Researcher: The target is a bacterial toxin 50 domain-containing protein from Peptoniphilaceae.

Target sequence: MPKSLSAFQKLKYENIEEYEKLKDHVFIQNNFNKGIWKDKVNFDKQKRHMQSTAGENKSYFYDDIDIEKLYNDYKMTGRIEKDRKGNRKSTEKITLNEKKELGIDFYTNRSINAITIHYGKTGVHLVPTFFDTGE

Starting nanobody: QLQLVESGGGLVQAGGSMRLSCAASGSIVTNRMGWHRQAPGKQRELVAAITVLGTDYDDSVKGRFTISRDNTKNTVYLQMNSLKVEDTAVYYCARGRNPFSTNFHYWGQGTQVTVSS

Here is the predicted structure of the unmutated complex.
């Protein structure tokens, strides 16, 4: 390992999984810095995933969940999804710790165990999800 | 749950040096880590911060203090040189959730640094 590498570059040799995760986070931050994405919750879009305002056949967060806090706590802690060509998309998948009761997944009718953050020009919105781990 | 434990504080004469340590119970590799201080009657203030992407210092300590880390020990250090009476404070280690956090989410209990003239 070259002695003059930055700590970020050294991470590639020390822990490739954390390095790739950090690259996803840098990608998100760069899109904020360039003004391509807005680092603020877009509540017009978010209402589609809240308990009282979600339509039929939608997963939702309970109405008392502080979405802005949830966003700021979890943004840039997961992985950016990639398309079939390996190009980064505008969605971040985040697995949640089991102890939080945040909402219901429509497809399984179970408490959510993950969120997807959708980044965009007019702001972000959070989609509650459930990943079946065989349990 | 993440724990942060500071050590290395104490009494030192002005002009002296001291090294603070902050041991974390888990990985700090991709987190923003910081040292803050709070003097009596004053607000807690950021002294230095470090990520894998770089370091940042308050102007009052630039050239005198150096933040560093050892990822294999999950430990952050603050080397304090040319200490002044004004550096007297309780020093706190802090951790953000990601490298771009503007706020710190986890805090240690603090270690006292007293600089005597």
């Amino acid at each position: 390992m070259p002695k003059s590498l930055s700590a970020f570059q050294k991470l590639k040799y020390e822990n490739i999984e954390e390095y790739e995760k950090l690259k996803d986070h840098v990608f998100i931050q760069n899109n904020f810095n360039k003004g391509i994405w807005k680092d603020k919750v877009n509540f017009d879009k978010q209402k589609r995933h809240m308990q009282s305002t979600a339509g039929e056949n939608k997963s939702y967060f309970y109405d008392d969940i502080d979405i802005e806090k949830l966003y700021n706590d979890y943004k840039m802690t997961g992985r950016i999804e990639k398309d079939r060509k390996g190009n980064r998309k505008s969605t971040e998948k985040i697995t949640l710790n089991e102890k939080k009761e945040l909402g219901i997944d429509f497809y399984t009718n179970r408490s959510i165990n993950a969120i997807t953050i959708h980044y965009g020009k007019t702001g972000v919105h959070l989609v509650p999800t459930f990943f079946d781990t065989g349990e | 749950q993440l724990q942060l434990v500071e050590s290395g504080g104490g009494l030192v004469q002005a002009g002296g040096s001291m090294r603070l340590s902050c041991a974390a119970s888990g990985s700090i590799v991709t987190n923003r880590m910081g040292w803050h201080r709070q003097a009596p009657g004053k607000q807690r203030e950021l002294v230095a911060a470090i990520t894998v992407l770089g370091t940042d210092y308050d102007d009052s300590v630039k050239g005198r203090f150096t933040i560093s880390r050892d990822n294999t020990k999950n430990t952050v250090y603050l080397q304090m040189n040319s200490l002044k009476v004004e550096d007297t404070a309780v020093y706190y280690c802090a951790r953000g959730r990601n490298p771009f956090s503007t706020n710190f989410h986890y805090w240690g209990q603090g270690t006292q640094v007293t600089v005597s003239s």

Modeller: All structures and binding outcomes here are computed, not measured.

Researcher: With each chain numbered sequentially, round one is R97K/F100W in the binder's CDR3. R97 rests against target D73, and F100 against target H25, V26, Q29 and M76. What happens?

Modeller: The pair is predicted to destabilize the complex greatly, and no reliable pose emerges. Tryptophan may be too large for the phenylalanine's site, though the lysine could also contribute.

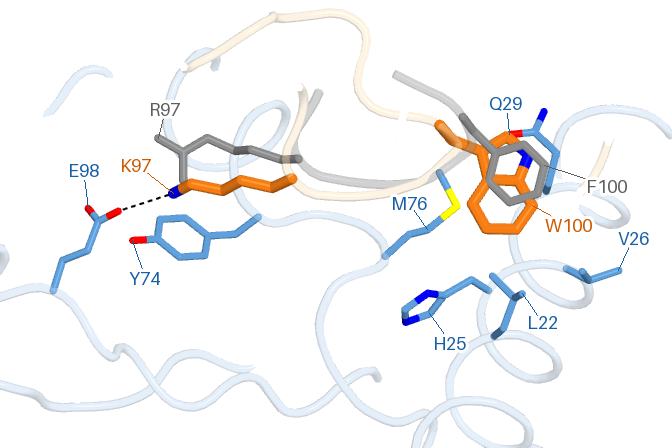
R97K/F100W near target H25, V26, Q29 and M76, with old side chains gray, new ones orange and target residues blue. Each close-up shows one of several predicted models, with close polar atoms joined by dashes; the text goes by what most predictions agree on, which may be fewer bonds.

Researcher: What about V52F in CDR2? The valine touches target A7, F8 and L22, and its backbone hydrogen-bonds to that of F8.

Modeller: The predicted effect is negative, with the binder's placement uncertain. A rigid ring may be hard to accommodate among the present neighbors.

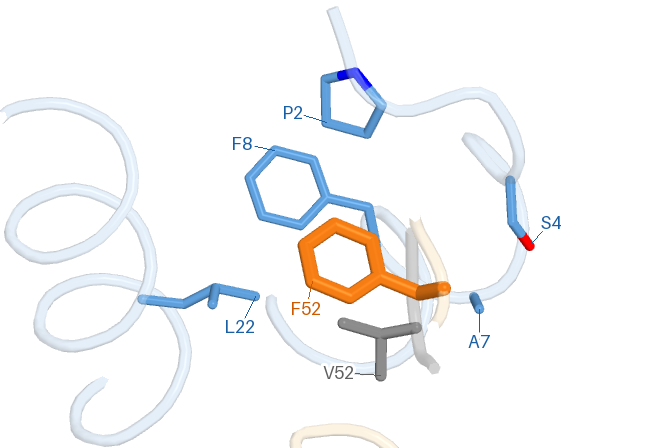
V52F beside target A7, F8 and L22.

Researcher: Round three is T30V/N98G/F100R. T30 in CDR1 touches target E18, N98 hydrogen-bonds to the target's K75 backbone, and both N98 and F100 meet target M76.

Modeller: It is strongly disfavored by the calculation. No dependable structure shows why, but glycine lacks the asparagine's amide, and arginine brings charge to a partly nonpolar site.

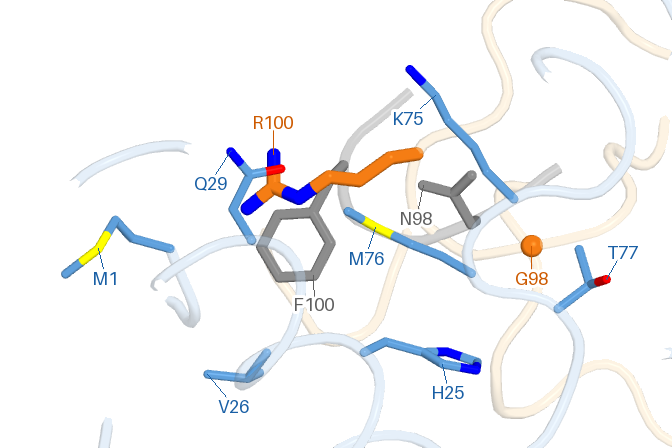
N98G and F100R with target H25, V26, K75 and M76.

Researcher: And N98L/F100T, at those same contacts around target K75 and M76?

Modeller: That is expected to reduce affinity sharply, and the new contacts are unresolved. Leucine's side chain cannot hydrogen-bond and threonine covers less surface than a ring, so either could be responsible.

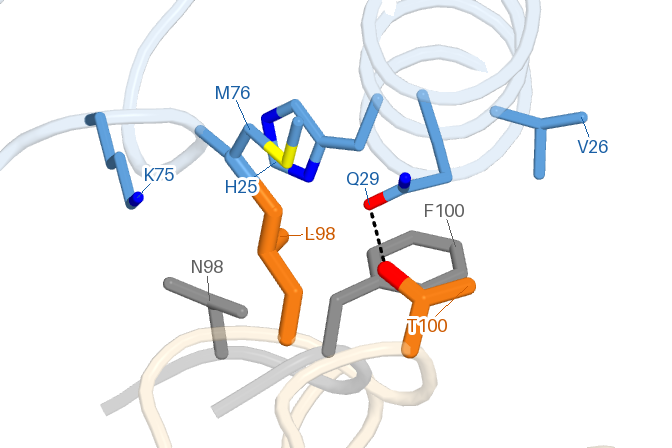
N98L/F100T with target V26, Q29, K75 and M76.

Researcher: Round five is V52F/F100L/T102G. It alters the contacts around target F8 and V26, while T102 has no consistent partner.

Modeller: The predicted effect is strongly negative, without a settled pose. The drop exceeds that of V52F alone, suggesting an added cost from the CDR3 substitutions.

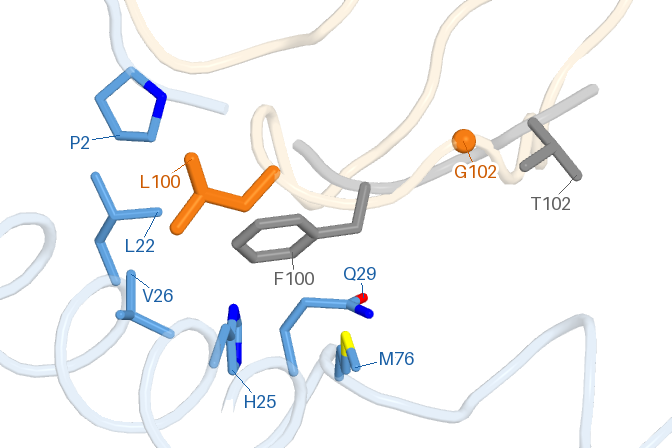
F100L and T102G with target H25, V26, Q29 and M76.

Researcher: Suppose the third change is in CDR1, giving N31S/V52F/F100L? N31 also lacks a steady target contact.

Modeller: The calculation again disfavors it heavily and cannot place the binder reliably. The shared V52F/F100L pair is the likeliest cause.

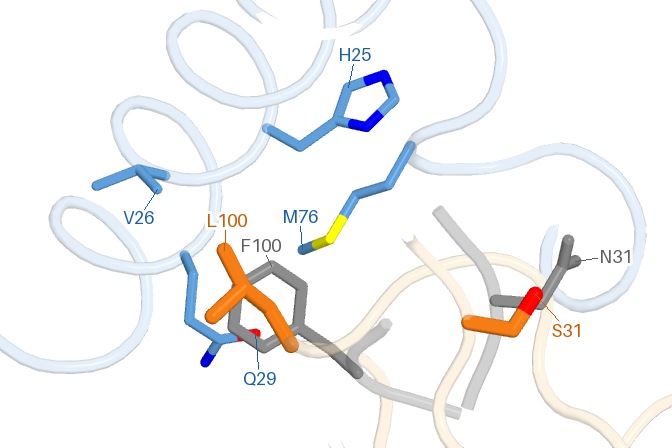
N31S and F100L with target H25, V26, Q29 and M76.

Researcher: Round seven, R97K/N98R, changes the residues facing target D73, K75 and M76.

Modeller: It is predicted to destabilize the complex, leaving the pose in doubt. Arginine may be too long to reproduce the asparagine's backbone contact, but neither substitution is tested alone.

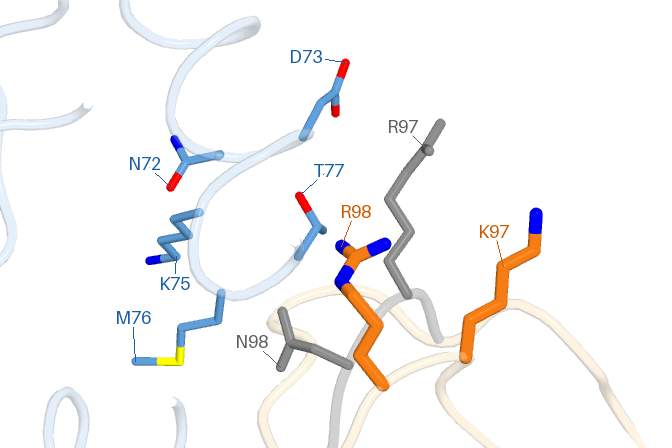
R97K/N98R near target D73, K75 and M76.

Researcher: What does R97P do by itself, replacing the arginine against target D73?

Modeller: It is expected to enhance affinity, and this design becomes the template. Proline still touches target D73, so a positive charge seems unnecessary here. Its ring may stiffen CDR3 in a suitable shape.

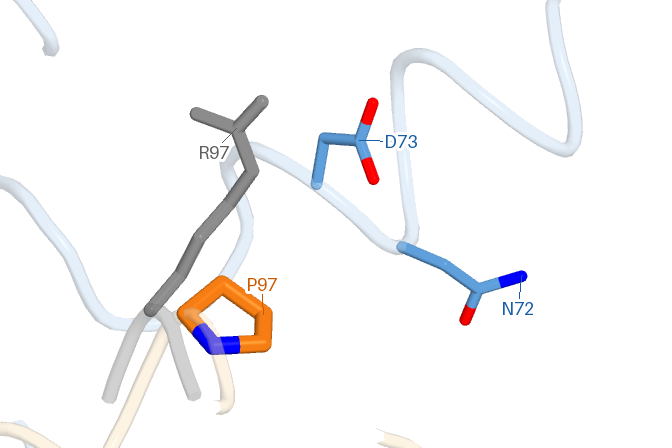
R97P beside target N72 and D73.

Researcher: Round nine adds T30S/V52M. In the template, T30 only grazes target E18, while V52 touches target A7 and L22 and bonds to the F8 backbone.

Modeller: The pair is favored by the calculation and joins the template. S30 hydrogen-bonds to target E18. M52 keeps the valine's contacts and reaches target L11, and binder P99 gains target H25. Both the new polar bond and methionine's flexible nonpolar reach may help.

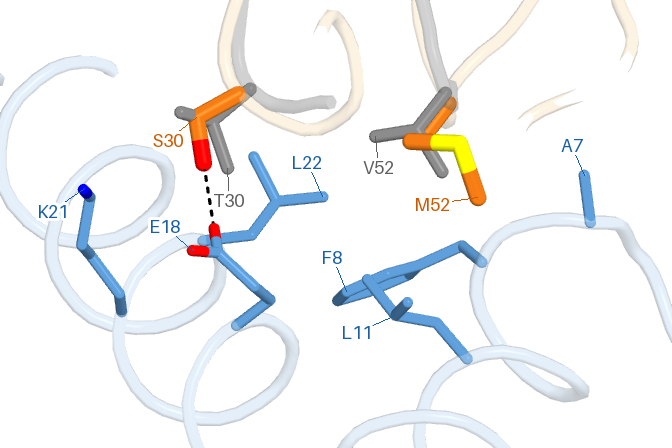
T30S/V52M with target A7, F8, L11, E18 and L22.

Researcher: Next is S30P/L53Y. S30 makes that bond to target E18, and L53 lies against target F8 and V26.

Modeller: Affinity is expected to fall steeply, and no trustworthy pose remains. Proline removes the bonding hydroxyl, and tyrosine may crowd the leucine's site.

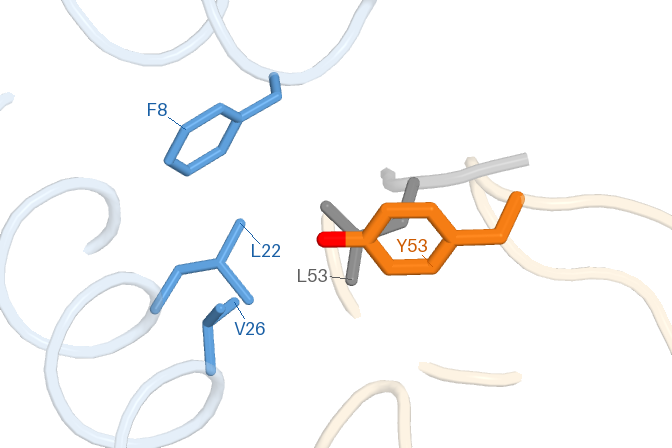
L53Y near target F8, L22 and V26.

Researcher: Round eleven is M52G/L53A/P97L. M52 and L53 cover the target's nonpolar patch around F8 and L22, while P97 just brushes target N72, D73 and T77.

Modeller: The predicted effect is very negative. The binder's position is unclear, but shrinking both CDR2 side chains probably strips away much of their hydrophobic packing.

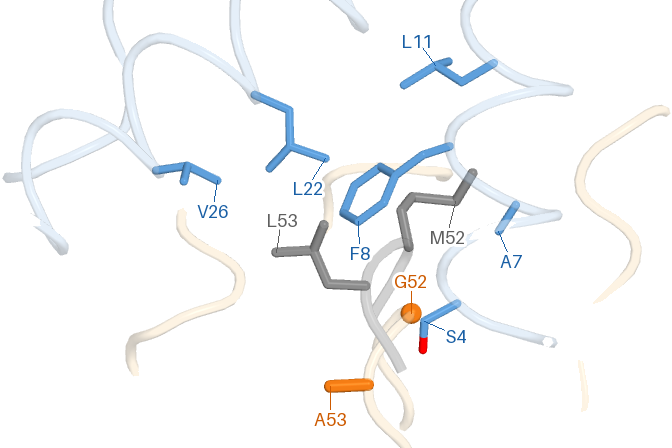
M52G and L53A with target A7, F8, L11, L22 and V26.

Researcher: How about M52Y/L53V on that same patch?

Modeller: It is predicted to destabilize the complex severely, with no convincing arrangement. Tyrosine may push a hydroxyl into nonpolar surroundings, while valine has less reach than leucine.

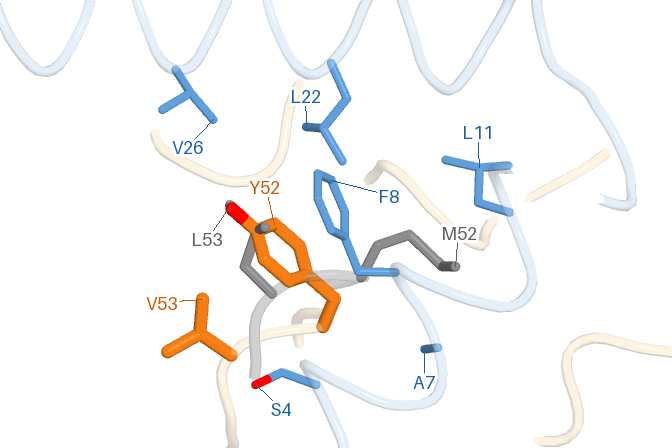
M52Y/L53V with target F8, L11, L22 and V26.

Researcher: Round thirteen is V29R/S30T/L53V. V29 touches target L11 and E18, S30 bonds to E18, and L53 meets target F8 and V26.

Modeller: The calculation strongly disfavors it and gives no firm pose. Arginine may suit target L11 poorly despite the acidic residue nearby, though the other substitutions could share the cost.

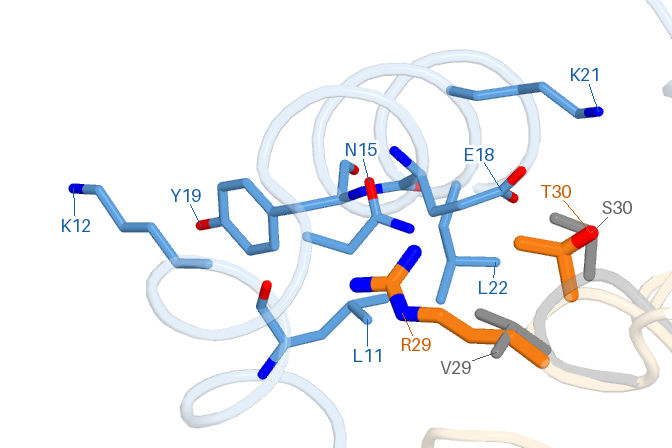
V29R and S30T laid onto the template's pose, near target L11, N15 and E18.

Researcher: And M52Y/P99H/F100A? M52 contacts target A7, L11 and L22, P99 sits against target L22 and H25, and F100 occupies the site by target V26 and M76.

Modeller: A large loss of affinity is expected, and the contacts cannot be assigned. Disturbing both loops, including removing the F100 ring, plausibly leaves too little well-fitted surface.

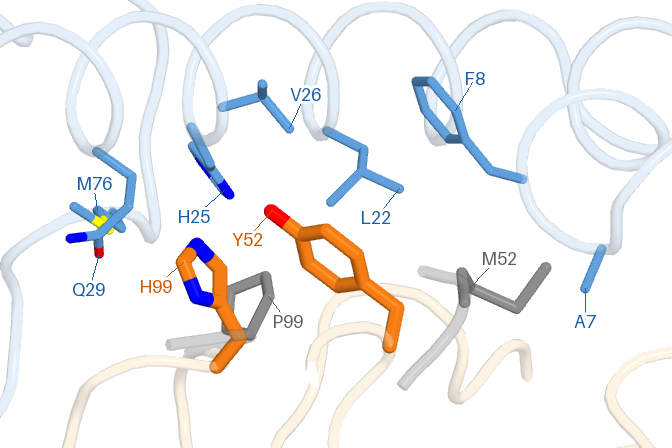
M52Y and P99H with target F8, L22 and H25.

Researcher: Round fifteen is M52F alone. Besides its side-chain packing, the methionine has the backbone bond to target F8.

Modeller: The predicted effect is strongly negative. The binder shifts, and F52 trades those contacts for a backbone hydrogen bond with target S4. Binder V29, L53 and P99 lose target E18, F8 and H25, respectively. The ring apparently cannot fit here without displacing its neighbors.

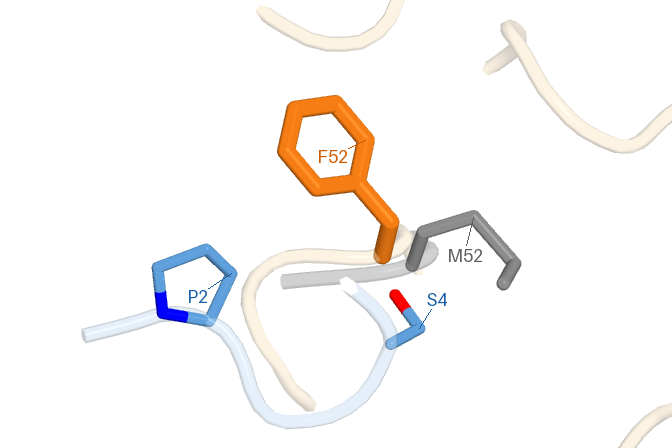
M52F near target P2 and S4, with the old binder laid onto the new pose.

Researcher: Round sixteen is V29I/M52F/L53N. V29 touches target L11 and E18, M52 target A7, F8, L11 and L22, and L53 target F8 and V26.

Modeller: This is predicted to stabilize the complex and becomes the template. F52 now lies against target F8, L22 and V26, while N53 has no lasting contact. I29 touches target N15 and E18, binder S27 gains E18, and framework N71 packs against and hydrogen-bonds to target E14. Since the ring takes over the leucine's partners, L53N may make room for it, although V29I could also matter.

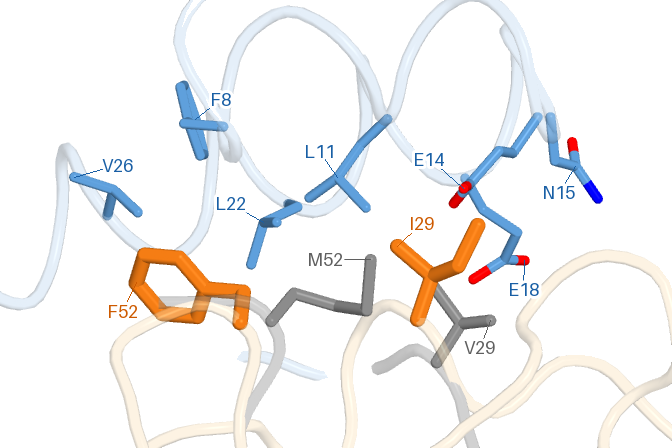
V29I and M52F with target F8, N15, E18, L22 and V26.

Researcher: Which design is best overall?

Modeller: This template, carrying V29I/T30S/V52F/L53N/R97P, which the calculation favors far above the start.

Its sequence is: QLQLVESGGGLVQAGGSMRLSCAASGSIISNRMGWHRQAPGKQRELVAAITFNGTDYDDSVKGRFTISRDNTKNTVYLQMNSLKVEDTAVYYCARGPNPFSTNFHYWGQGTQVTVSS

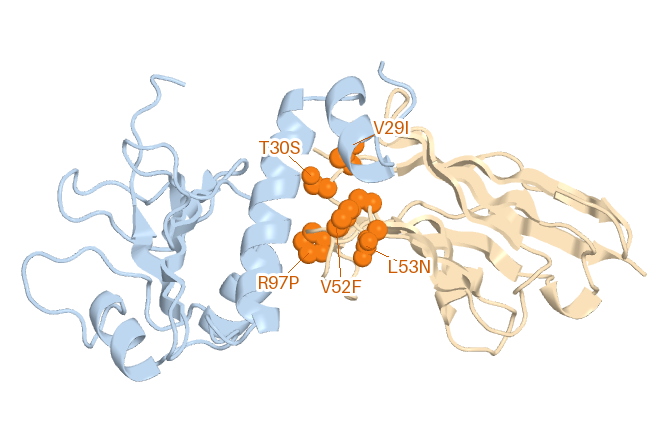
The final complex, with the target pale blue, the binder pale orange and side chains that differ from the start as orange spheres.

Researcher: What does this target want from a binder?

Modeller: The predictions favor nonpolar packing on the target's helices, with hydrogen bonds around it. In CDR3, that means P99 against target L22 and H25, the F100 ring against target H25, V26, Q29 and M76, and the N98 amide bonding to the target's K75 backbone. Proline is preferred to arginine at binder position 97.

In CDR2, they favor hydrophobic cover for target F8, L22 and V26, from M52 with L53 or, in the best design, F52 with N53. In CDR1, they favor an aliphatic residue at 29 and a small hydroxyl at 30 for target E18. Binder N71 and H105 add hydrogen bonds to target E14 and D73, respectively.

They argue against pairing F52 with L53 or shrinking both positions together. Every design that replaces binder N98 or F100, or puts tyrosine at 52, is also disfavored, although those substitutions always come with others.